Binder edits against a DUF4936 family protein

A phenylalanine near the C terminus of the target, a DUF4936 family protein from a Rhodocyclaceae bacterium, presented its ring on a face of β-strands shared with tyrosines and charged side chains. An 81-residue minibinder met this face with two helices and its N-terminal loop.

Target: MPGNGSELYIYYRLQPDALQALLPALREIQAALAADHGCRAALRRRRDDDTVMEIYSGLADPTALLVDLDARLDRIGFSRHLAADSGRHVERFECV

Starting binder: SWKKLSKEIRKELEEAVKELSDLINEVLREGKISAEEYAEFMEPLMWFVVGVENMPEEQQSEYIKRTRSEIKSEIEAKRNS

A model of the two together, with the target as the first chain:
């Protein structure tokens, strides 16, 4: 049964100091997505790793979340902050 | 996608992630963990993937084998508790 929803794990590397600059905007986006899609959102970074991980859980429609997320990121010019050889890596799982 | 990894390592990692995520789902279906606990198992699994991508190629296969076994043991311990 899909009552537990889907999970999305999105990870990437940013240019130096870009997370500090982006953090308020990313938190606002996550709060809006959590409200609009009825999901939980988290942002993780390990101390010795340049990788940032966004986690969205309890999703009824992960495709809809991704479309909304991509639009919001485009509006803030997110992609110009990615490290030169990094993209946004998206992994999707079903919580059955 | 895991485009930076060799074909052999990518296949090995895909198999590990599938086995572990399937196991976590089994434990959830058995009622042994909550949806919140499911996420607590999935996040380390994804950091395992990040770890493989970030290490020298010659270390990747041994890391996959060792870490897959360690994560599996943690899930089984929860299942049997």
């Amino acid at each position: 049964m899909p009552g537990n929803g889907s999970e999305l794990y999105i990870y990437y590397r940013l240019q130096p100091d870009a997370l500090q600059a982006l953090l308020p905007a990313l938190r606002e986006i996550q709060a809006a997505l959590a409200a609009d899609h009825g999901c939980r959102a988290a942002l993780r970074r390990r101390r010795d790793d340049d990788t940032v991980m966004e986690i969205y859980s309890g999703l009824a429609d992960p495709t809809a979340l991704l479309v909304d997320l991509d639009a919001r990121l485009d509006r803030i010019g997110f992609s110009r902050h990615l490290a030169a050889d990094s993209g946004r890596h998206v992994e999707r799982f079903e919580c059955v | 996608s895991w485009k930076k990894l060799s074909k052999e390592i990518r296949k090995e990692l895909e198999e590990a992630v599938k086995e572990l995520s399937d196991l976590i789902n089994e434990v959830l279906r058995e009622g042994k963990i909550s949806a919140e606990e499911y996420a607590e198992f999935m996040e380390p699994l994804m950091w395992f993937v990040v770890g493989v991508e970030n290490m020298p190629e010659e270390q990747q296969s041994e890391y996959i084998k060792r870490t897959r076994s360690e994560i599996k043991s943690e899930i089984e311990a929860k299942r049997n508790s």

All structures were predicted, and every binding outcome was computed from their interfaces rather than measured.

(1) The first edit was E to K at position 53, in the binder's second helix, where the glutamate hydrogen-bonded to target Y11. Predicted binding was essentially unchanged, and the starting design remained the running best. The lysine bonded to target Y11 and H89, and binder W2 gained packing, with no evident benefit.

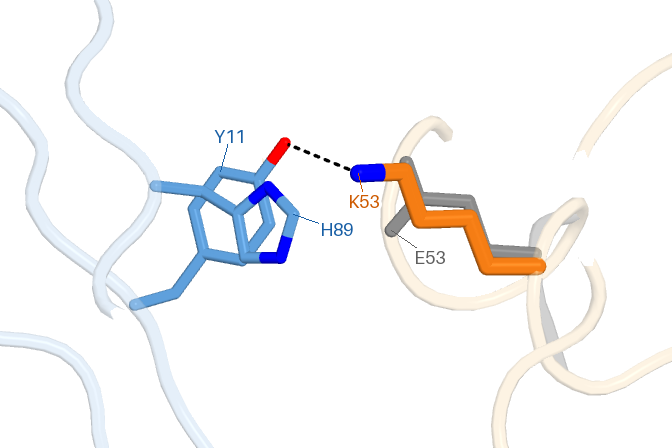
E to K at position 53 near target Y11 and H89, with the old side chain gray, the new one orange and target residues blue. Only one of the repeated predictions is pictured each time, with dashes for its possible hydrogen bonds; the discussion ignores those that don't recur across predictions.

(2) M to H at position 46 replaced a methionine nestled among target Y9, M53, E91 and F93. The variant was a far poorer predicted binder. It could not be placed reliably on the target; histidine may be too polar or rigid for this largely hydrophobic patch.

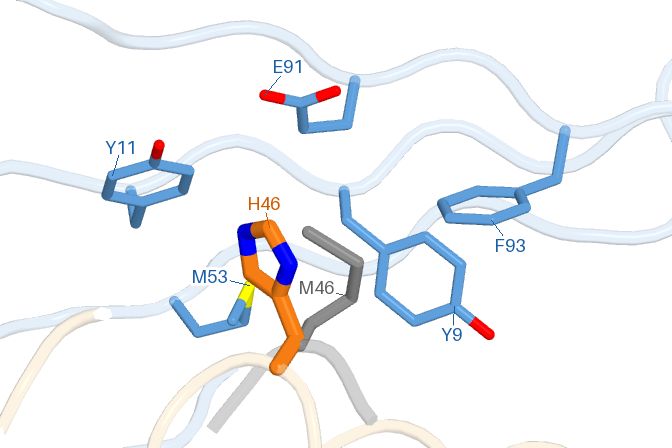
M to H at position 46, with target Y9, Y11, M53, E91 and F93.

(3) The same methionine, with the same partners, underwent the edit M to Y at position 46. A far poorer predicted binder resulted. Again no dependable pose emerged, suggesting that the patch accommodates a slender, flexible chain better than a polar ring.

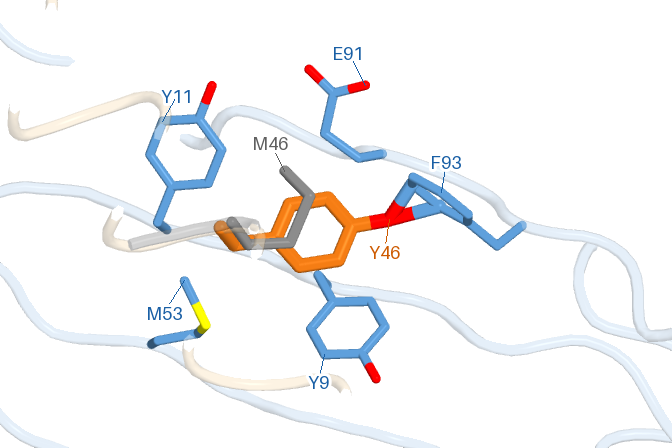
M to Y at position 46, with target Y9, Y11, M53, E91 and F93.

(4) This variant combined W to F at position 2, Y to R at position 38 and E to K at position 53. Binder W2 had hydrogen-bonded to target Y11 and E91, Y38 had touched target E7, C95 and the E94 backbone, and E53 had bonded to target Y11. It was a better predicted binder and became the running best. F2 lay against target Y11, Y12, R13, T51 and H89, while R38 formed a salt bridge with target E7. Since K53 alone had been neutral, the ring packing or the charge pair probably helped, although their effects were not separated.

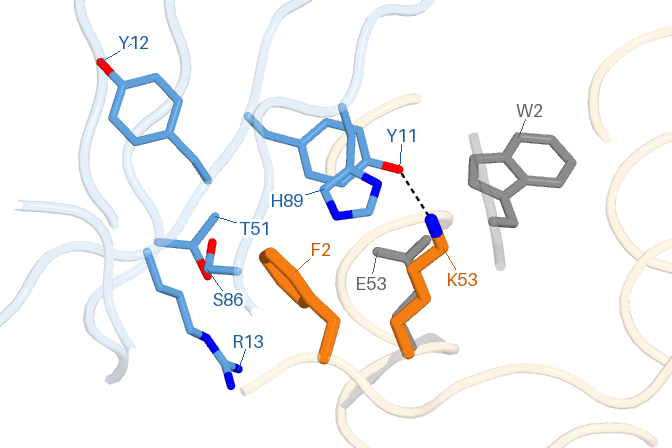
W to F at position 2 and E to K at position 53 near target Y11, Y12, R13 and H89, with the old binder overlaid on the new pose.

(5) M to L at position 46, W to F at position 47 and V to Y at position 50 were made together. The methionine had occupied the patch around target Y9 and F93, the tryptophan had covered target R46, T51 and M53, and the valine had met target Y11 and T51. The combination was a much poorer predicted binder. No reliable pose was found, which suggests that this stretch needs particular shapes as well as hydrophobicity.

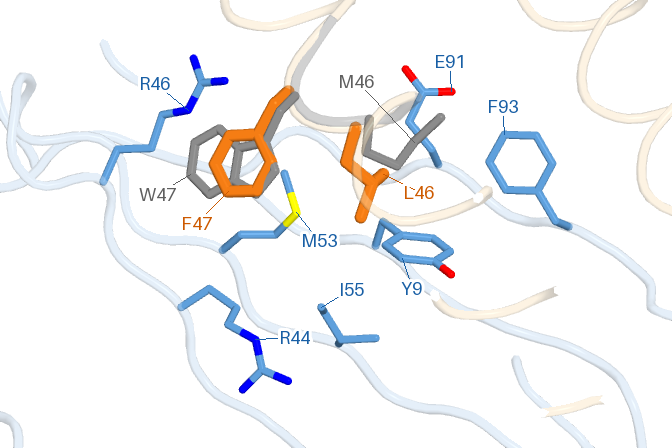
M to L at position 46 and W to F at position 47, overlaid on the earlier pose near target Y9, R46, M53 and F93.

(6) V to I at position 49 accompanied N to S at position 54. The valine had only grazed target Y11, and the asparagine had hydrogen-bonded to target R13 and D49. The pair gave a better predicted binder, and both edits were carried forward. I49 reached target E91, while S54 kept only the bond to R13. Added packing or an easier fit for the smaller polar residue could account for the gain.

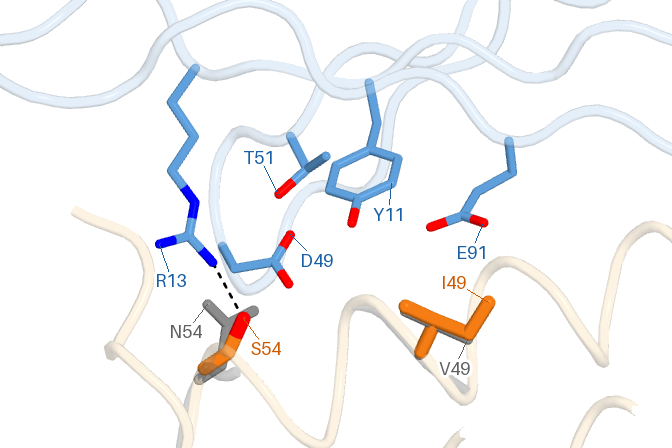
V to I at position 49 and N to S at position 54, with target Y11, R13, D49 and E91.

(7) The edits were R to K at position 29, R to A at position 38 and W to R at position 47. The old residues had respectively touched target V96, paired with target E7, and covered target R46, T51 and M53. This was a far poorer predicted binder, without a trustworthy pose. Losing the salt bridge and placing a positive charge beside target R46 were both plausible causes.

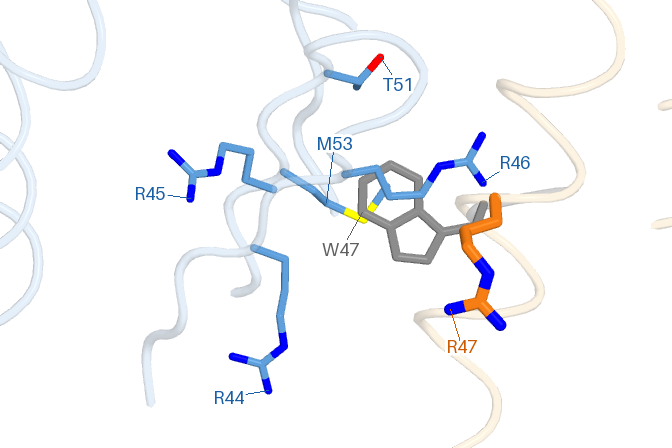
W to R at position 47, overlaid on the earlier pose near target R46, T51 and M53.

(8) R to L at position 29 changed a first-helix residue resting on target V96. The variant was a comparable predicted binder and was not retained. Leucine kept the contact, so the charge appeared dispensable there.

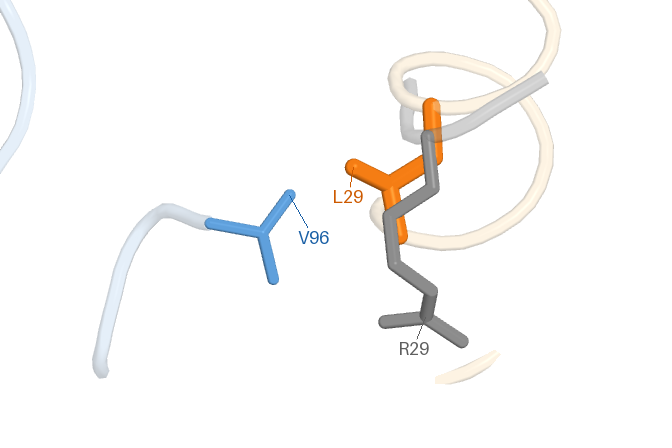
R to L at position 29, with target V96.

(9) E to F at position 43 replaced a glutamate that lay against target R44 and I55 and formed a salt bridge with the former. Predicted binding hardly moved, and the running best stood. The ring contacted target Y9, R44 and I55, perhaps offsetting the lost charge pair through packing.

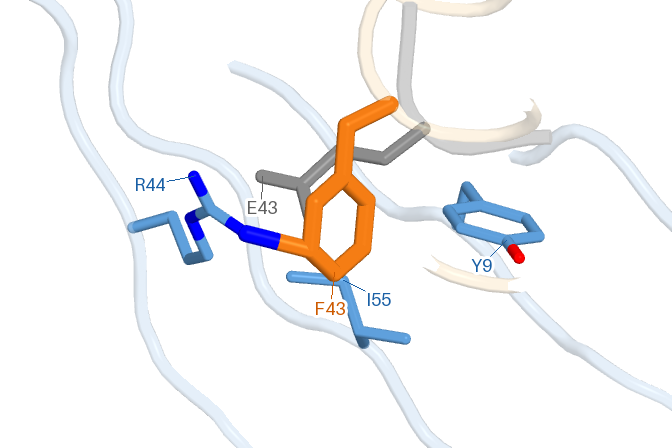
E to F at position 43, with target Y9, R44 and I55.

(10) S to M at position 1, F to S at position 2 and K to R at position 53 came together. The backbone of binder S1 had bonded to target R13, F2 had lain against target Y11, Y12, R13 and H89, and K53 had bonded to target Y11. The result was a poorer predicted binder. R53 still engaged Y11, but M1 only brushed R13, S2 made no lasting contact, and binder S54 lost its bond to R13. Loosening of the N-terminal loop was the likely cause.

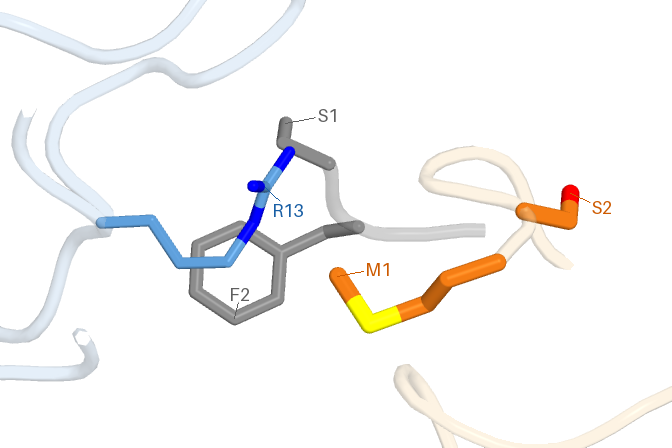
S to M at position 1 and F to S at position 2 near target R13, with the old binder overlaid on the new pose.

(11) K to P at position 7 and T to K at position 67 altered residues in the first and third helices that had no persistent target contact. The variant was neither a better nor a poorer predicted binder and was set aside. The new residues also stayed out of the interface, which probably explains the result.

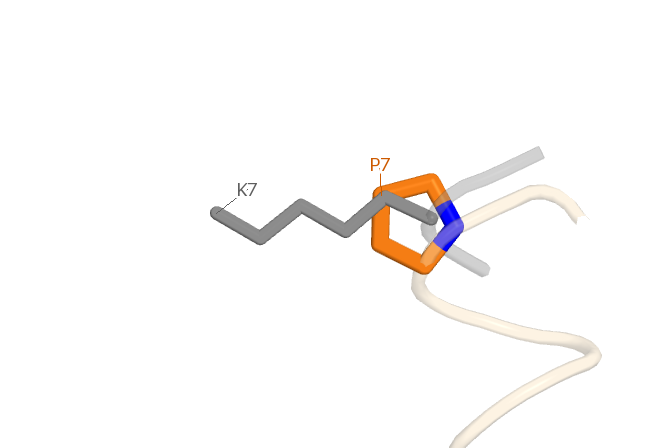
K to P at position 7, with no target residue close enough to draw.

(12) This variant carried S to N at position 1, R to F at position 38 and S to M at position 54. Both serines had hydrogen-bonded to target R13, and the arginine had engaged target E7, C95 and the E94 backbone. It proved a far poorer predicted binder. F38 still touched target E7 and C95, M54 touched target R13, and N1 made only glancing contact. The polar bonds at all three positions were gone, and packing apparently could not replace them.

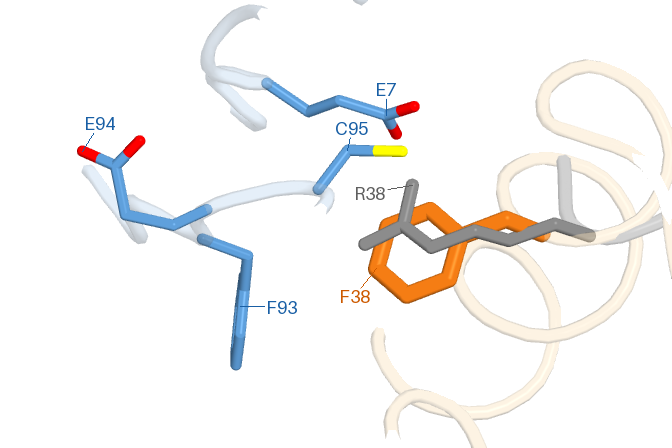
R to F at position 38, with target E7, F93, E94 and C95.

(13) V to A at position 50 shortened a side chain seated against target Y11 and T51. This single edit yielded a far poorer predicted binder. Alanine retained Y11 but no longer reached T51. Although binder S1, F2 and K53 gained contacts, removing two methyl groups probably left a costly gap.

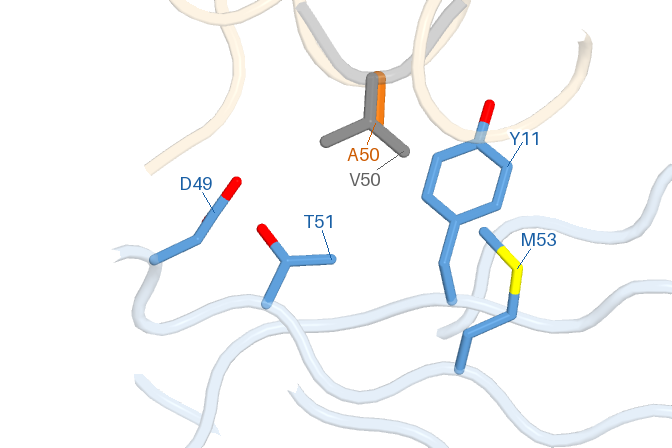
V to A at position 50, with target Y11, D49, T51 and M53.

(14) F to V at position 2 was paired with S to A at position 21. The phenylalanine had contacted target Y11, Y12, R13 and H89, and the serine target F93. The variant was a much poorer predicted binder. A21 still met F93, whereas V2 had no stable contact and binder S1 and S54 lost their bonds to target R13. This pointed to the missing ring, although that edit was not isolated.

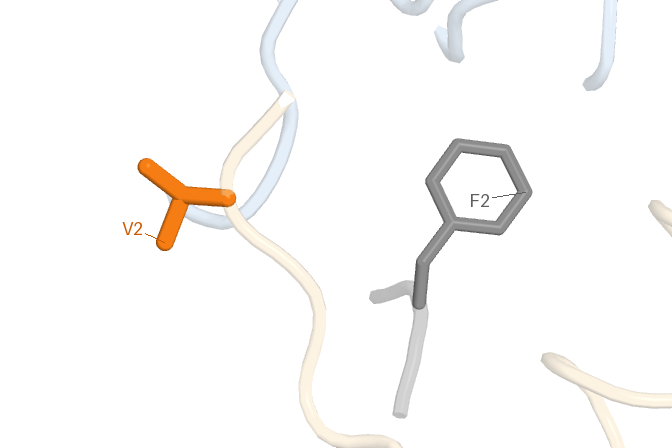
F to V at position 2, with the old binder overlaid on the new pose and no target residue close enough to draw.

(15) E to R at position 43, I to L at position 49 and S to M at position 54 were combined. The glutamate had paired with target R44, the isoleucine had touched target E91, and the serine had bonded to target R13. A poorer predicted binder emerged. L49 and M54 both packed against the target, but R43 brought a like charge near R44, and binder positions 1 and 54 no longer hydrogen-bonded to R13. Repulsion or the lost bonds may have outweighed the added packing.

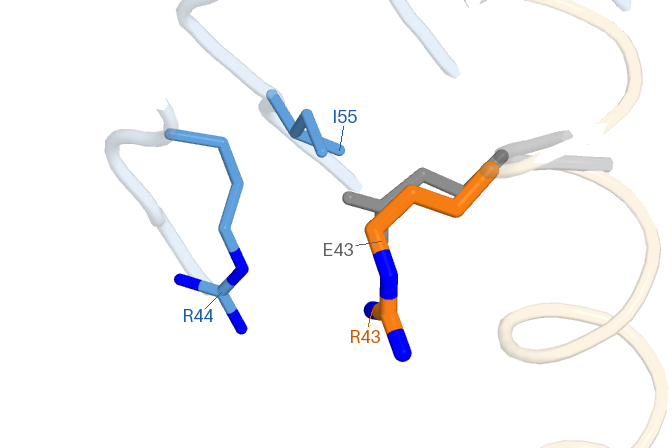
E to R at position 43, with target R44 and I55.

(16) G to D at position 51 added a side chain where the second helix had made no consistent target contact. The variant was a better predicted binder and became the running best. The aspartate formed a salt bridge with target R46, which presumably outweighed its proximity to the negative target D49.

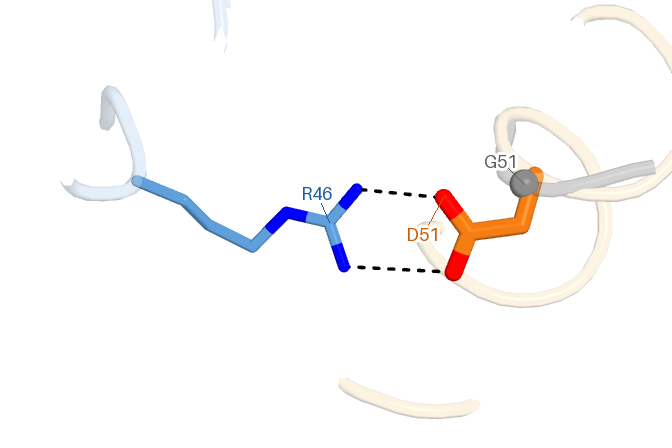
G to D at position 51, with target R46.

(17) R to E at position 10, S to H at position 21 and P to K at position 44 were introduced together. Only the serine had made regular contact, with target F93. The variant was a similar predicted binder, so the running best was kept. H21 retained F93 and bonded to the target E94 backbone without evident gain, while binder E10 and K44 found no steady partners.

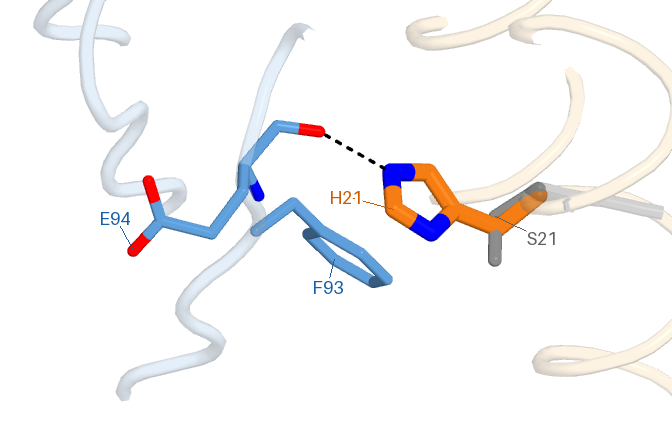
S to H at position 21, with target F93 and E94.

The overall best was variant 16, a far better predicted binder than the start, with a confidently modelled interface. It differed from the starting binder at F2, R38, I49, D51, K53 and S54.

Final binder: SFKKLSKEIRKELEEAVKELSDLINEVLREGKISAEERAEFMEPLMWFIVDVKSMPEEQQSEYIKRTRSEIKSEIEAKRNS

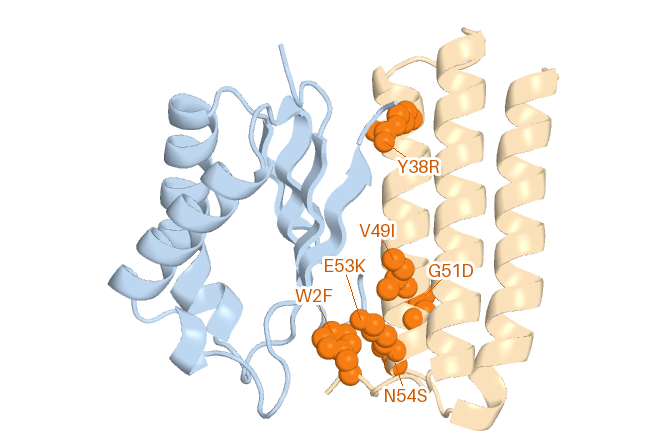
The final complex, with the target pale blue, the binder pale orange and side chains that differ from the start as orange spheres.

The predictions favored a closely fitted hydrophobic center on the binder's second helix: flexible M46 among target Y9, M53 and F93, broad W47 over target R46, T51 and M53, and branched V50 against target Y11 and T51. Single edits supported positions 46 and 50, whereas W47 was changed only in combinations. Combined edits also favored a phenylalanine at binder position 2, against target Y11 to R13 and H89, and were consistent with isoleucine at position 49.

Around this center, the predictions favored complementary polar groups: an acid at binder position 51 for target R46 and, less directly, an arginine at 38 for target E7 and a small hydrogen-bonding residue at 54 for target R13. Binder position 29 tolerated leucine, 43 phenylalanine and 53 either charge. The computed outcomes argued against histidine or tyrosine at 46 and alanine at 50 and, from combined edits only, against small residues at 2, methionine at 54 and positive charges facing target R44 or R46.